The site on the Oceanospirillum cyclase posed a problem of mixed chemistry. Its helices and strands offered leucine, valine and methionine side chains close beside charged groups, so a binder had to cover a greasy surface without stranding the neighboring charges away from water. The binder here was a nanobody, with binding loops CDR1, CDR2 and CDR3. All structures and binding effects described were computed, and none was measured.

Target sequence: MAMFVVNHKVNDFSTWKLVYDAHQATRNKFGIHDHFVIQSENDPNDVTIIGEGTEQHLRAFLASDELLNAMHSAGVIGEPKVIVGEDCL

Starting nanobody: QVQLQESGGGLVQPGGSLRLSCAASGLSRTPRELSWYRQAPGKERELVATTNVFFVYTQYADSVKGRFTISRDNAKNTVSLQMNSLKPEDTAVYYCNLGGYRDGEEYEYWGQGTQVTVSS

The two are predicted to dock like this:
């Protein structure tokens, strides 16, 4: 199991969140489990998602047409940043 | 008619550098992931580096971390691998791979490979 952090901007958080929540079944199918969804204090449309999955599952999910289509529908702007690693606590 | 053309392989001394490049043509589907694999004689093919075309997400094999850098140019449909501080154990045929997933099925394309030899 690895931890992941995804950061991206969105056009509108409320619209994005509806699509994100509707996509939960697809995330579960890929073995991806979110723990936190965070809005930046300085920009409510700067969104960070933290969760876990295996590196293999995350790689397959990030390379799926399903995720790309969902992110476009949700109004994600630019290229999302992803960090994958271990929990060192 | 998808064609992948690797270039930049060759013979180099230990500690040297090479830059591999892969250009794709004939794509009817935008790849989601760009990767370099390698296969040394008598060994299985292994992932060296991978990068996503949409997400800022890059992975490296432990054996190459800090020495190799993958990069992409989406406008030119190219992926490159900068290989620094080369070691004899990096000797292999290096393959370009483009791929993704659609409707639960993996799709991918492979290049023909380019030889990298690190030797005194």

Numbering runs sequentially along each chain and follows no antibody scheme. Every mutation was in the binder and was judged against the working design, the best found up to that point.

## Round 1: Y57F

Tyr57 in CDR2 lay against the target's Leu62, Val82 and Val84, and Y57F removed its hydroxyl. The model said this greatly weakened the interface, so the starting sequence stayed. The variant could not be placed reliably. Phenylalanine should suit such a nonpolar patch, and the contacts did not explain the loss.

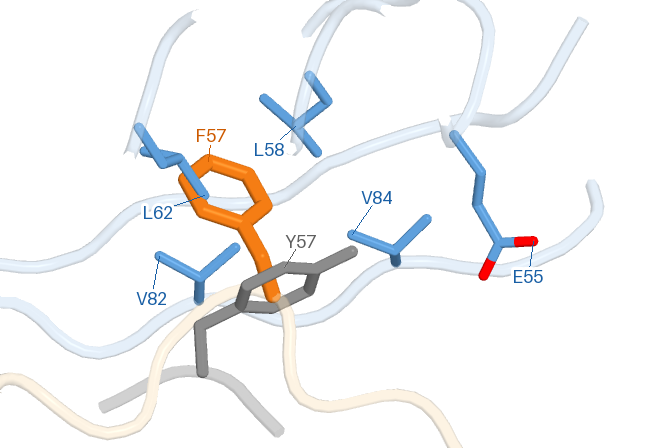
Y57F laid onto the earlier pose near target Leu62, Val82 and Val84, with the old side chain gray, the new one orange and target residues blue. Only one of the repeated predictions is pictured each time, with dashes for its possible hydrogen bonds; the text follows the consensus of the predictions, so the two can differ.

## Round 2: N52V and V56I

In CDR2, Asn52 hydrogen-bonded to the backbone of target Leu62, while Val56 touched Glu79 and paired backbone to backbone with Pro80. N52V with V56I was notable for barely moving predicted binding, and was not kept. Val52 traded the hydrogen bond for packing on Leu62, and Ile56 extended the backbone pairing to Val82. Binder Glu33 and Phe54 lost some packing, so gains and losses may have cancelled.

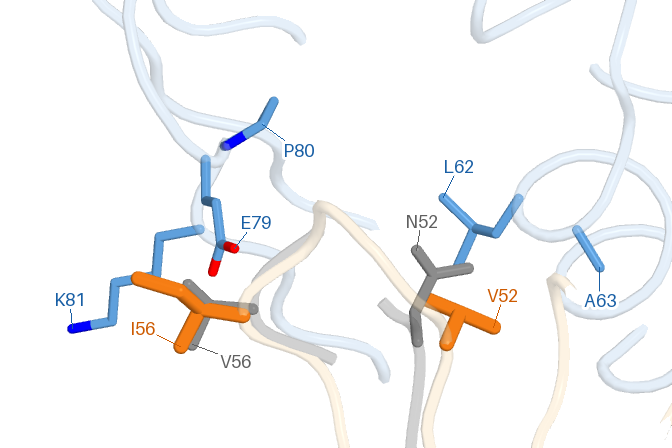
N52V and V56I with target Leu62, Ala63, Glu79, Pro80 and Lys81.

## Round 3: N52D and Y101D

N52D put a charge where Asn52 met the target backbone. Y101D replaced a CDR3 ring that rested on target Ala60, Ala63 and Ser64, at a position whose backbone bonded to Ala63 and Asp65. The computed verdict was probably a much worse binder, and the pair was dropped. No dependable pose emerged. Carboxylates are costly to bury, and either might have been responsible.

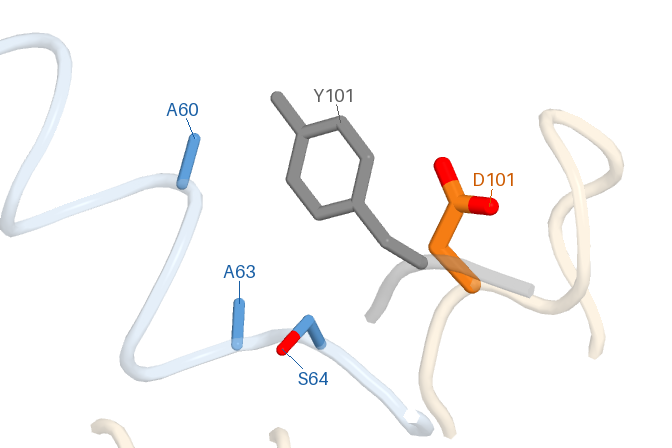
Y101D with target Ala60, Ala63 and Ser64.

## Round 4: R32K and Y101G

Arg32 in CDR1 lay along target Ala63 and Leu68 and formed a salt bridge with Asp65. R32K shortened it, while Y101G removed the side chain covering Ala60, Ala63 and Ser64. Prediction placed the pair far below the working design, with no trustworthy pose. Lysine offers fewer hydrogen bonds than arginine and glycine loosens a loop, but their effects could not be separated.

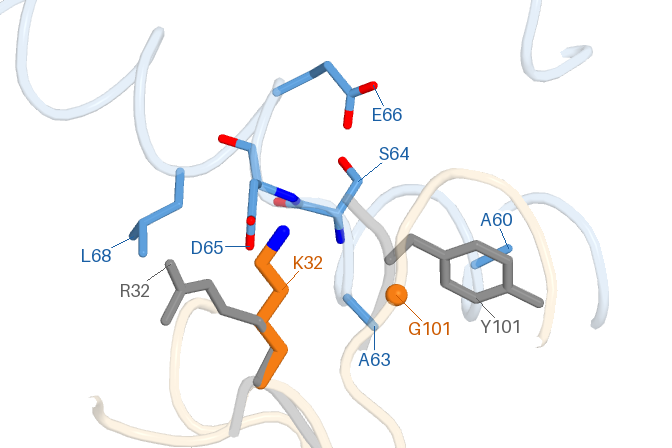
R32K and Y101G laid onto the earlier pose, near target Ala60, Ala63, Asp65 and Leu68.

## Round 5: E33D and G100I

Glu33 in CDR1 touched target Ala63 and made a salt bridge with Arg59, whereas Gly100 in CDR3 only grazed Ala63. According to the model, E33D with G100I weakened the interface severely, and both were discarded. The binding geometry was uncertain. Aspartate may have fallen short of Arg59, or branched isoleucine may have strained the loop.

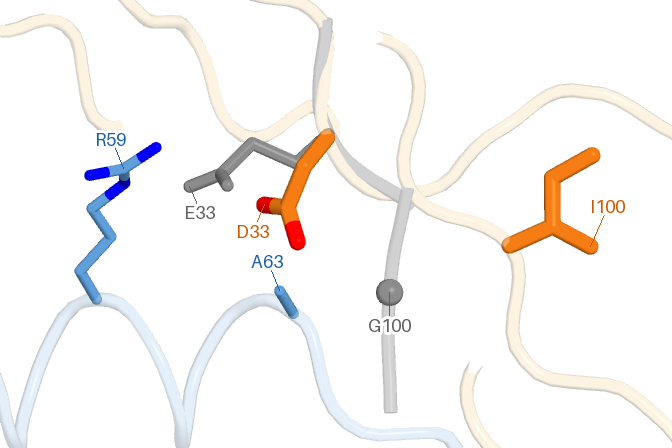
E33D and G100I with target Arg59 and Ala63.

## Round 6: R32K and F54L

R32K again altered the partner of target Asp65, now alongside F54L, which replaced a CDR2 ring touching Leu68, Met71 and Pro80. The pair was of interest because it impaired predicted binding, and it was set aside. Without a credible pose, neither mutation could be singled out, although lysine at 32 had now appeared in both this loss and an earlier one.

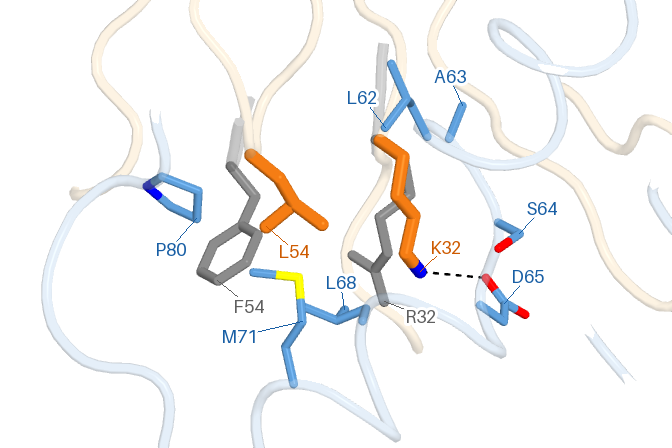
R32K and F54L with target Ala63, Asp65, Leu68, Met71 and Pro80.

## Round 7: Y57V and R102K

Y57V shrank the side chain over target Leu62, Val82 and Val84, and R102K changed a CDR3 residue resting against Asp65. The forecast read as probably a far poorer binder, so the starting design stood. The variant found no convincing placement. Valine may have been too short to span the patch, though the lysine could also have contributed.

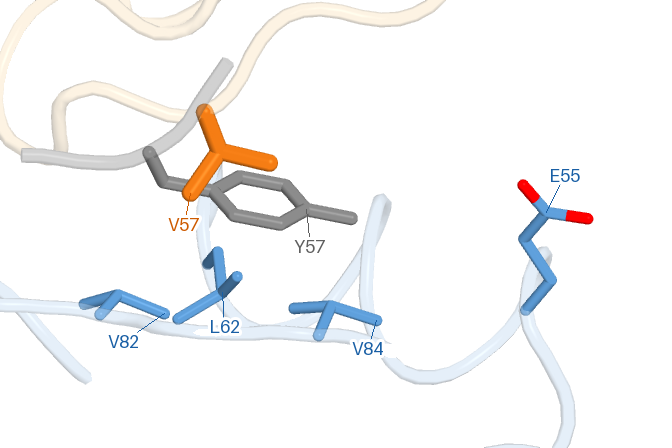
Y57V with target Glu55, Leu62, Val82 and Val84.

## Round 8: T30G and N52F

Thr30 in CDR1 had no lasting contact with the target, and Asn52 still bonded to the Leu62 backbone. T30G with N52F was predicted to stand far above the starting sequence and became the working design.

Phe52 spread over target Arg59, Leu62 and Ala63, although binder Phe54 drew away from Met71 and Pro80, and Glu33 from Ala63. The larger side chain plausibly buried helix surface that asparagine had left open. Gly30 made no steady contact either, but an effect on loop shape could not be excluded.

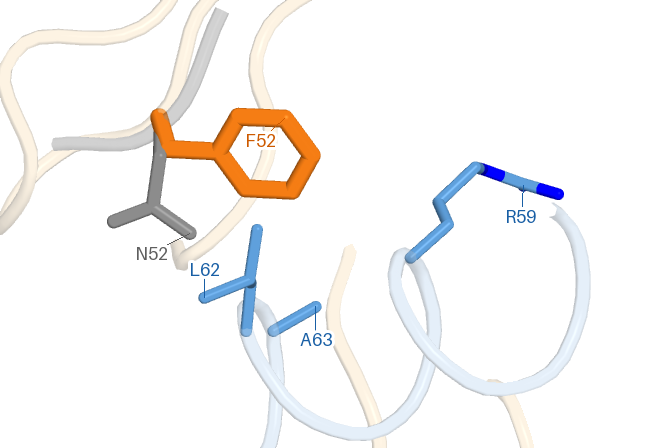
N52F with target Arg59, Leu62 and Ala63.

## Round 9: Y57R

Y57R exchanged the ring on target Leu62, Val82 and Val84 for a long, positively charged side chain. The model indicated a much weaker interface, and tyrosine stayed. No reliable pose was found. Since the mutation stood alone, the loss belonged to arginine, whose charge probably fitted poorly against these hydrocarbon side chains.

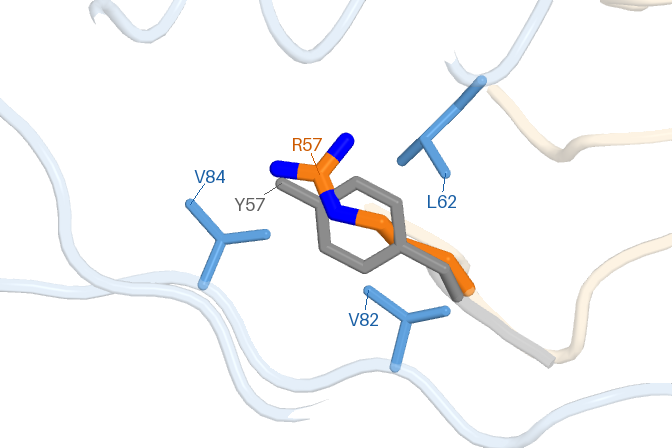
Y57R with target Leu62, Val82 and Val84.

## Round 10: Y101V

Tyr101 now touched the target's Phe30, Ala60 and Ser64, with backbone hydrogen bonds to Ala63 and Asp65. Y101V deserved attention because it improved predicted binding, and it was carried forward. Valine kept all those contacts, and the backbone of binder Gly104 gained a hydrogen bond to target Glu66. A compact nonpolar side chain was apparently enough, and perhaps let CDR3 settle closer.

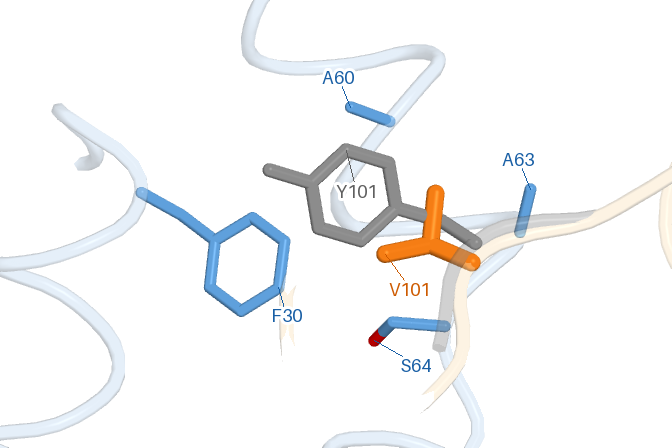
Y101V with target Phe30, Ala60, Ala63 and Ser64.

## Round 11: E33T and F52E

E33T removed the charge paired with target Arg59, and F52E put a carboxylate in place of the ring on Arg59, Leu62 and Ala63. The computed reading was probably a much worse binder, and neither was retained. Thr33 only brushed Ala63, and Glu52 scarcely reached Leu62 and Ala63. The new acid did not take over the salt bridge, so the loss likely reflected both missing charge pairing and missing packing.

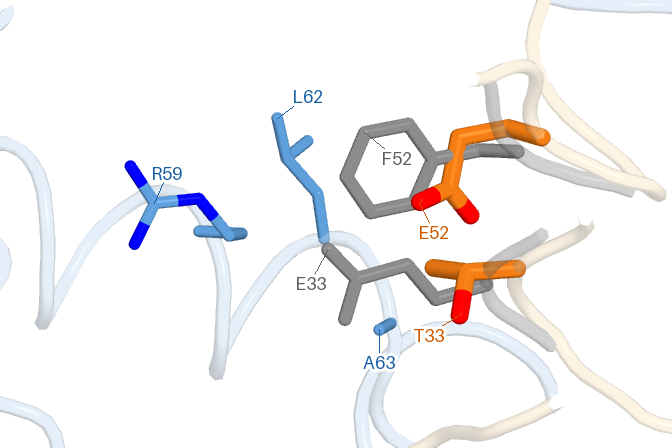
E33T and F52E with target Arg59, Leu62 and Ala63.

## Round 12: S35T and F52M

Ser35 in CDR1 lay at the fringe of target Arg59, while Phe52 covered Arg59, Leu62 and Ala63. S35T with F52M came out level with the working design in the predictions and was not adopted. Thr35 remained marginal, and Met52 reached the same residues as the ring had. This suggested that position 52 needed nonpolar bulk more than aromaticity.

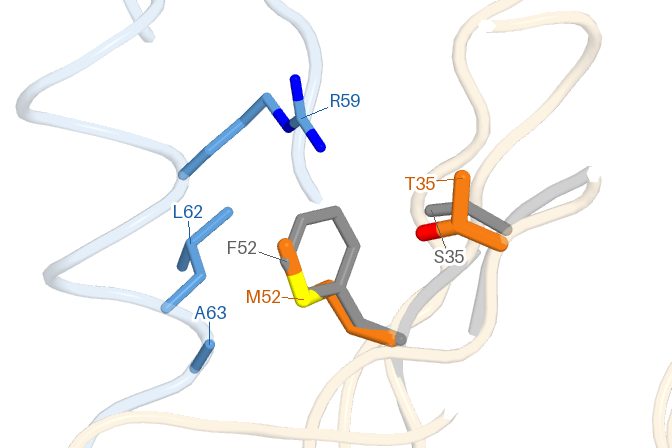
S35T and F52M with target Arg59, Leu62 and Ala63.

## Round 13: F54I and G100N

Phe54 by now packed only on target Leu68, and Gly100 hardly met Ala63. The model said F54I with G100N weakened the interface, so both were left behind. Yet Ile54 added contact with Met71, and Asn100 hydrogen-bonded to Asp65. These gains did not explain the result, and an unseen cost, such as loop strain on replacing glycine, was possible.

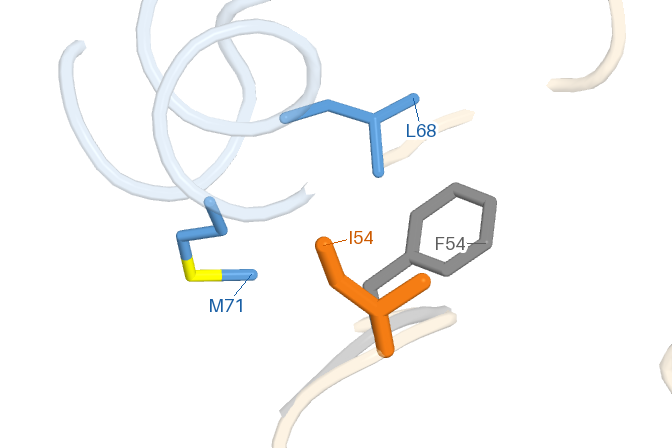
F54I with target Leu68 and Met71.

## Round 14: F55Q and Y57F

Phe55 in CDR2 nestled among target Leu62, Leu67, Met71, Pro80 and Val82, beside Tyr57 on Leu62, Val82 and Val84. F55Q with Y57F was instructive in that it reduced predicted binding, and it was rejected. The pose shifted: Gln55 held no stable contact, and Phe57 moved toward Glu55 and Arg59 while keeping Val84. A polar amide probably could not anchor the loop in that hydrophobic pocket, though it was not tested alone.

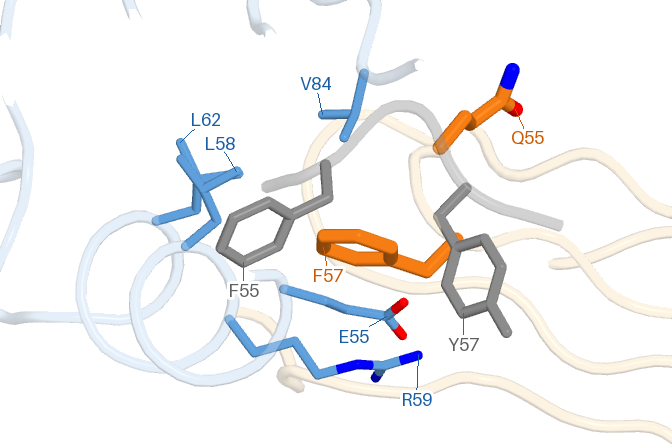
F55Q and Y57F, with the old binder laid onto the new pose, near target Glu55, Arg59, Leu62 and Val84.

## Round 15: F54H and Y57F

F54H put a smaller, more polar ring at the contact with target Leu68, and Y57F again removed the hydroxyl beside Leu62, Val82 and Val84. The prediction was probably a better binder, and the pair entered the working design.

Both new rings kept their predecessors' partners, and binder Gln59 lost a hydrogen bond to target Glu55, so the contacts gave no reason for the gain. Histidine may have suited a partly exposed position. Y57F had fared very badly in round 1, so its effect seemed to depend on the surrounding sequence.

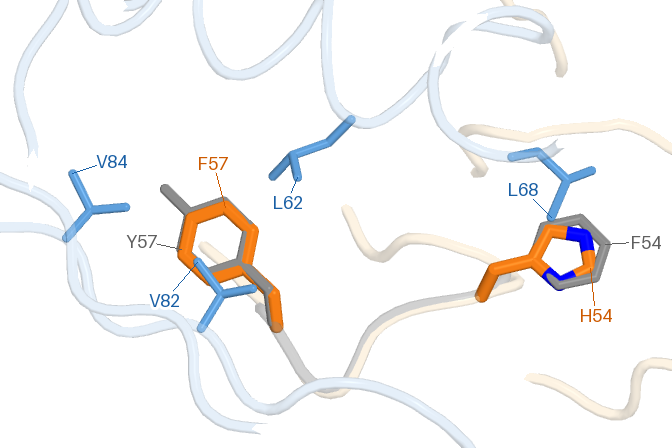
F54H and Y57F with target Leu62, Leu68, Val82 and Val84.

## Round 16: R32Y

R32Y replaced the arginine that lay on target Ala63 and Leu68 and paired with Asp65. Computation placed it about even with the working design, which kept arginine. Tyr32 made only glancing contact with Ala63, but binder Pro31 moved onto Ala63, Ser64 and Leu68. That packing may have compensated for the lost salt bridge, which was evidently dispensable here.

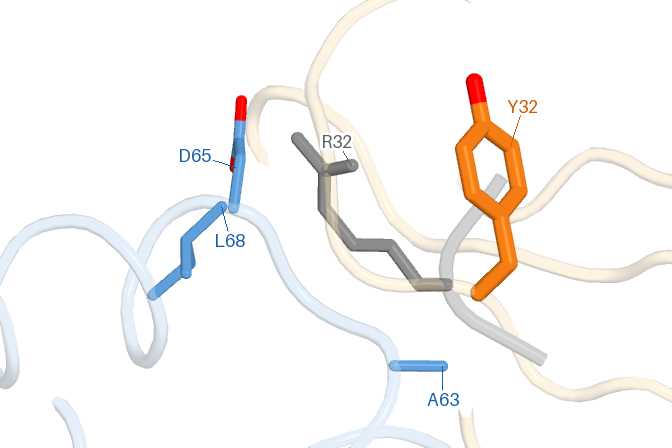
R32Y with target Ala63, Asp65 and Leu68.

## Round 17: F55W and V101T

F55W enlarged the ring in the pocket formed by target Leu62, Leu67, Met71, Pro80 and Val82. V101T introduced a hydroxyl at the contact with Phe30, Ala60, Ala63 and Ser64. The model reported a far weaker interface, and the pair was abandoned. Trp55 kept the pocket contacts and added a hydrogen bond to the Leu62 backbone, while Thr101 kept its backbone bonds but lost packing on both alanines. Crowding at 55 or polarity at 101 could have been the cause.

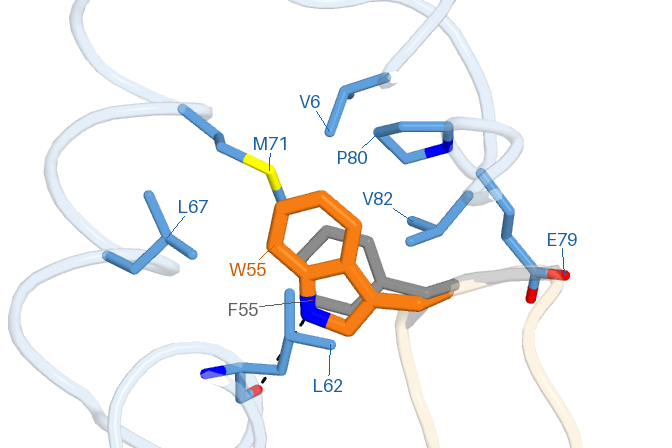
F55W with target Leu62, Leu67, Met71, Pro80 and Val82.

## Round 18: F57Y and D103N

F57Y restored the hydroxyl to the ring on target Leu62, Val82 and Val84, and D103N neutralized a CDR3 residue that skimmed Glu66. The pair was informative because it left predicted binding essentially unmoved, and the working design stayed. Tyr57 kept the same partners, and the Asn103 backbone bonded to Glu66. Either ring seemed acceptable here, hinting that His54 had driven the gain in round 15, without proving it.

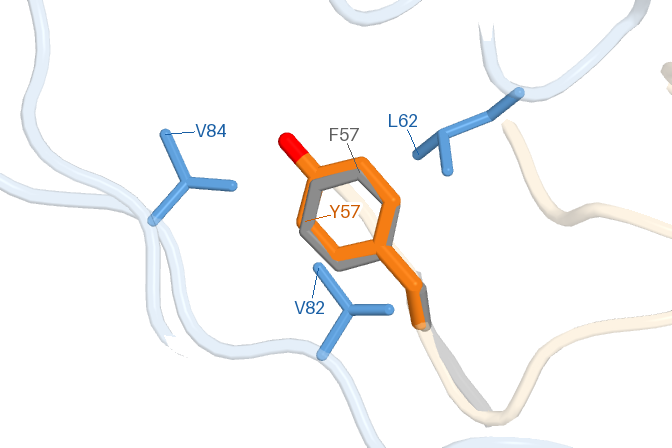
F57Y with target Leu62, Val82 and Val84.

## What the predictions favored

The best design came from round 15 and carried T30G, N52F, F54H, Y57F and Y101V. It was predicted to bind far better than the start, with a confidently modelled interface.

Final nanobody: QVQLQESGGGLVQPGGSLRLSCAASGLSRGPRELSWYRQAPGKERELVATTFVHFVFTQYADSVKGRFTISRDNAKNTVSLQMNSLKPEDTAVYYCNLGGVRDGEEYEYWGQGTQVTVSS

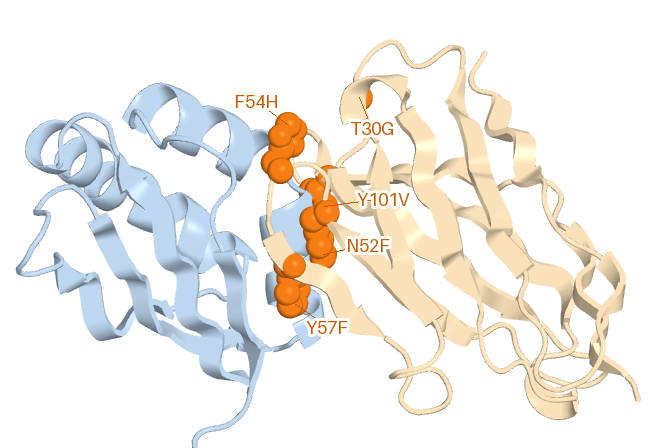
The final complex, with the target pale blue, the binder pale orange and the side chains changed from the start as orange spheres.

The predictions favored a hydrophobic center built from CDR2: phenylalanine or methionine at 52 over target Arg59, Leu62 and Ala63, phenylalanine in the pocket at 55, and an aromatic ring at 57 over Leu62, Val82 and Val84. Histidine served at 54, and the Val56 backbone paired with target Pro80 and Val82. In CDR3, they favored compact, nonpolar valine at 101, with its backbone bonded to target Ala63 and Asp65.

Complementary charges surrounded this center. Binder Glu33 paired with target Arg59, framework Arg72 with Glu79, and Arg29, Arg32 and Arg102 with Asp65, although tyrosine could stand in at 32.

The clearest thing to avoid was arginine at 57. On the weaker evidence of paired mutations, the predictions also disfavored acids at 52, glutamine or tryptophan at 55, valine at 57, glycine or polar replacements at 101, lysine at 32 or 102, aliphatic side chains at 54, and replacing Glu33 or Gly100.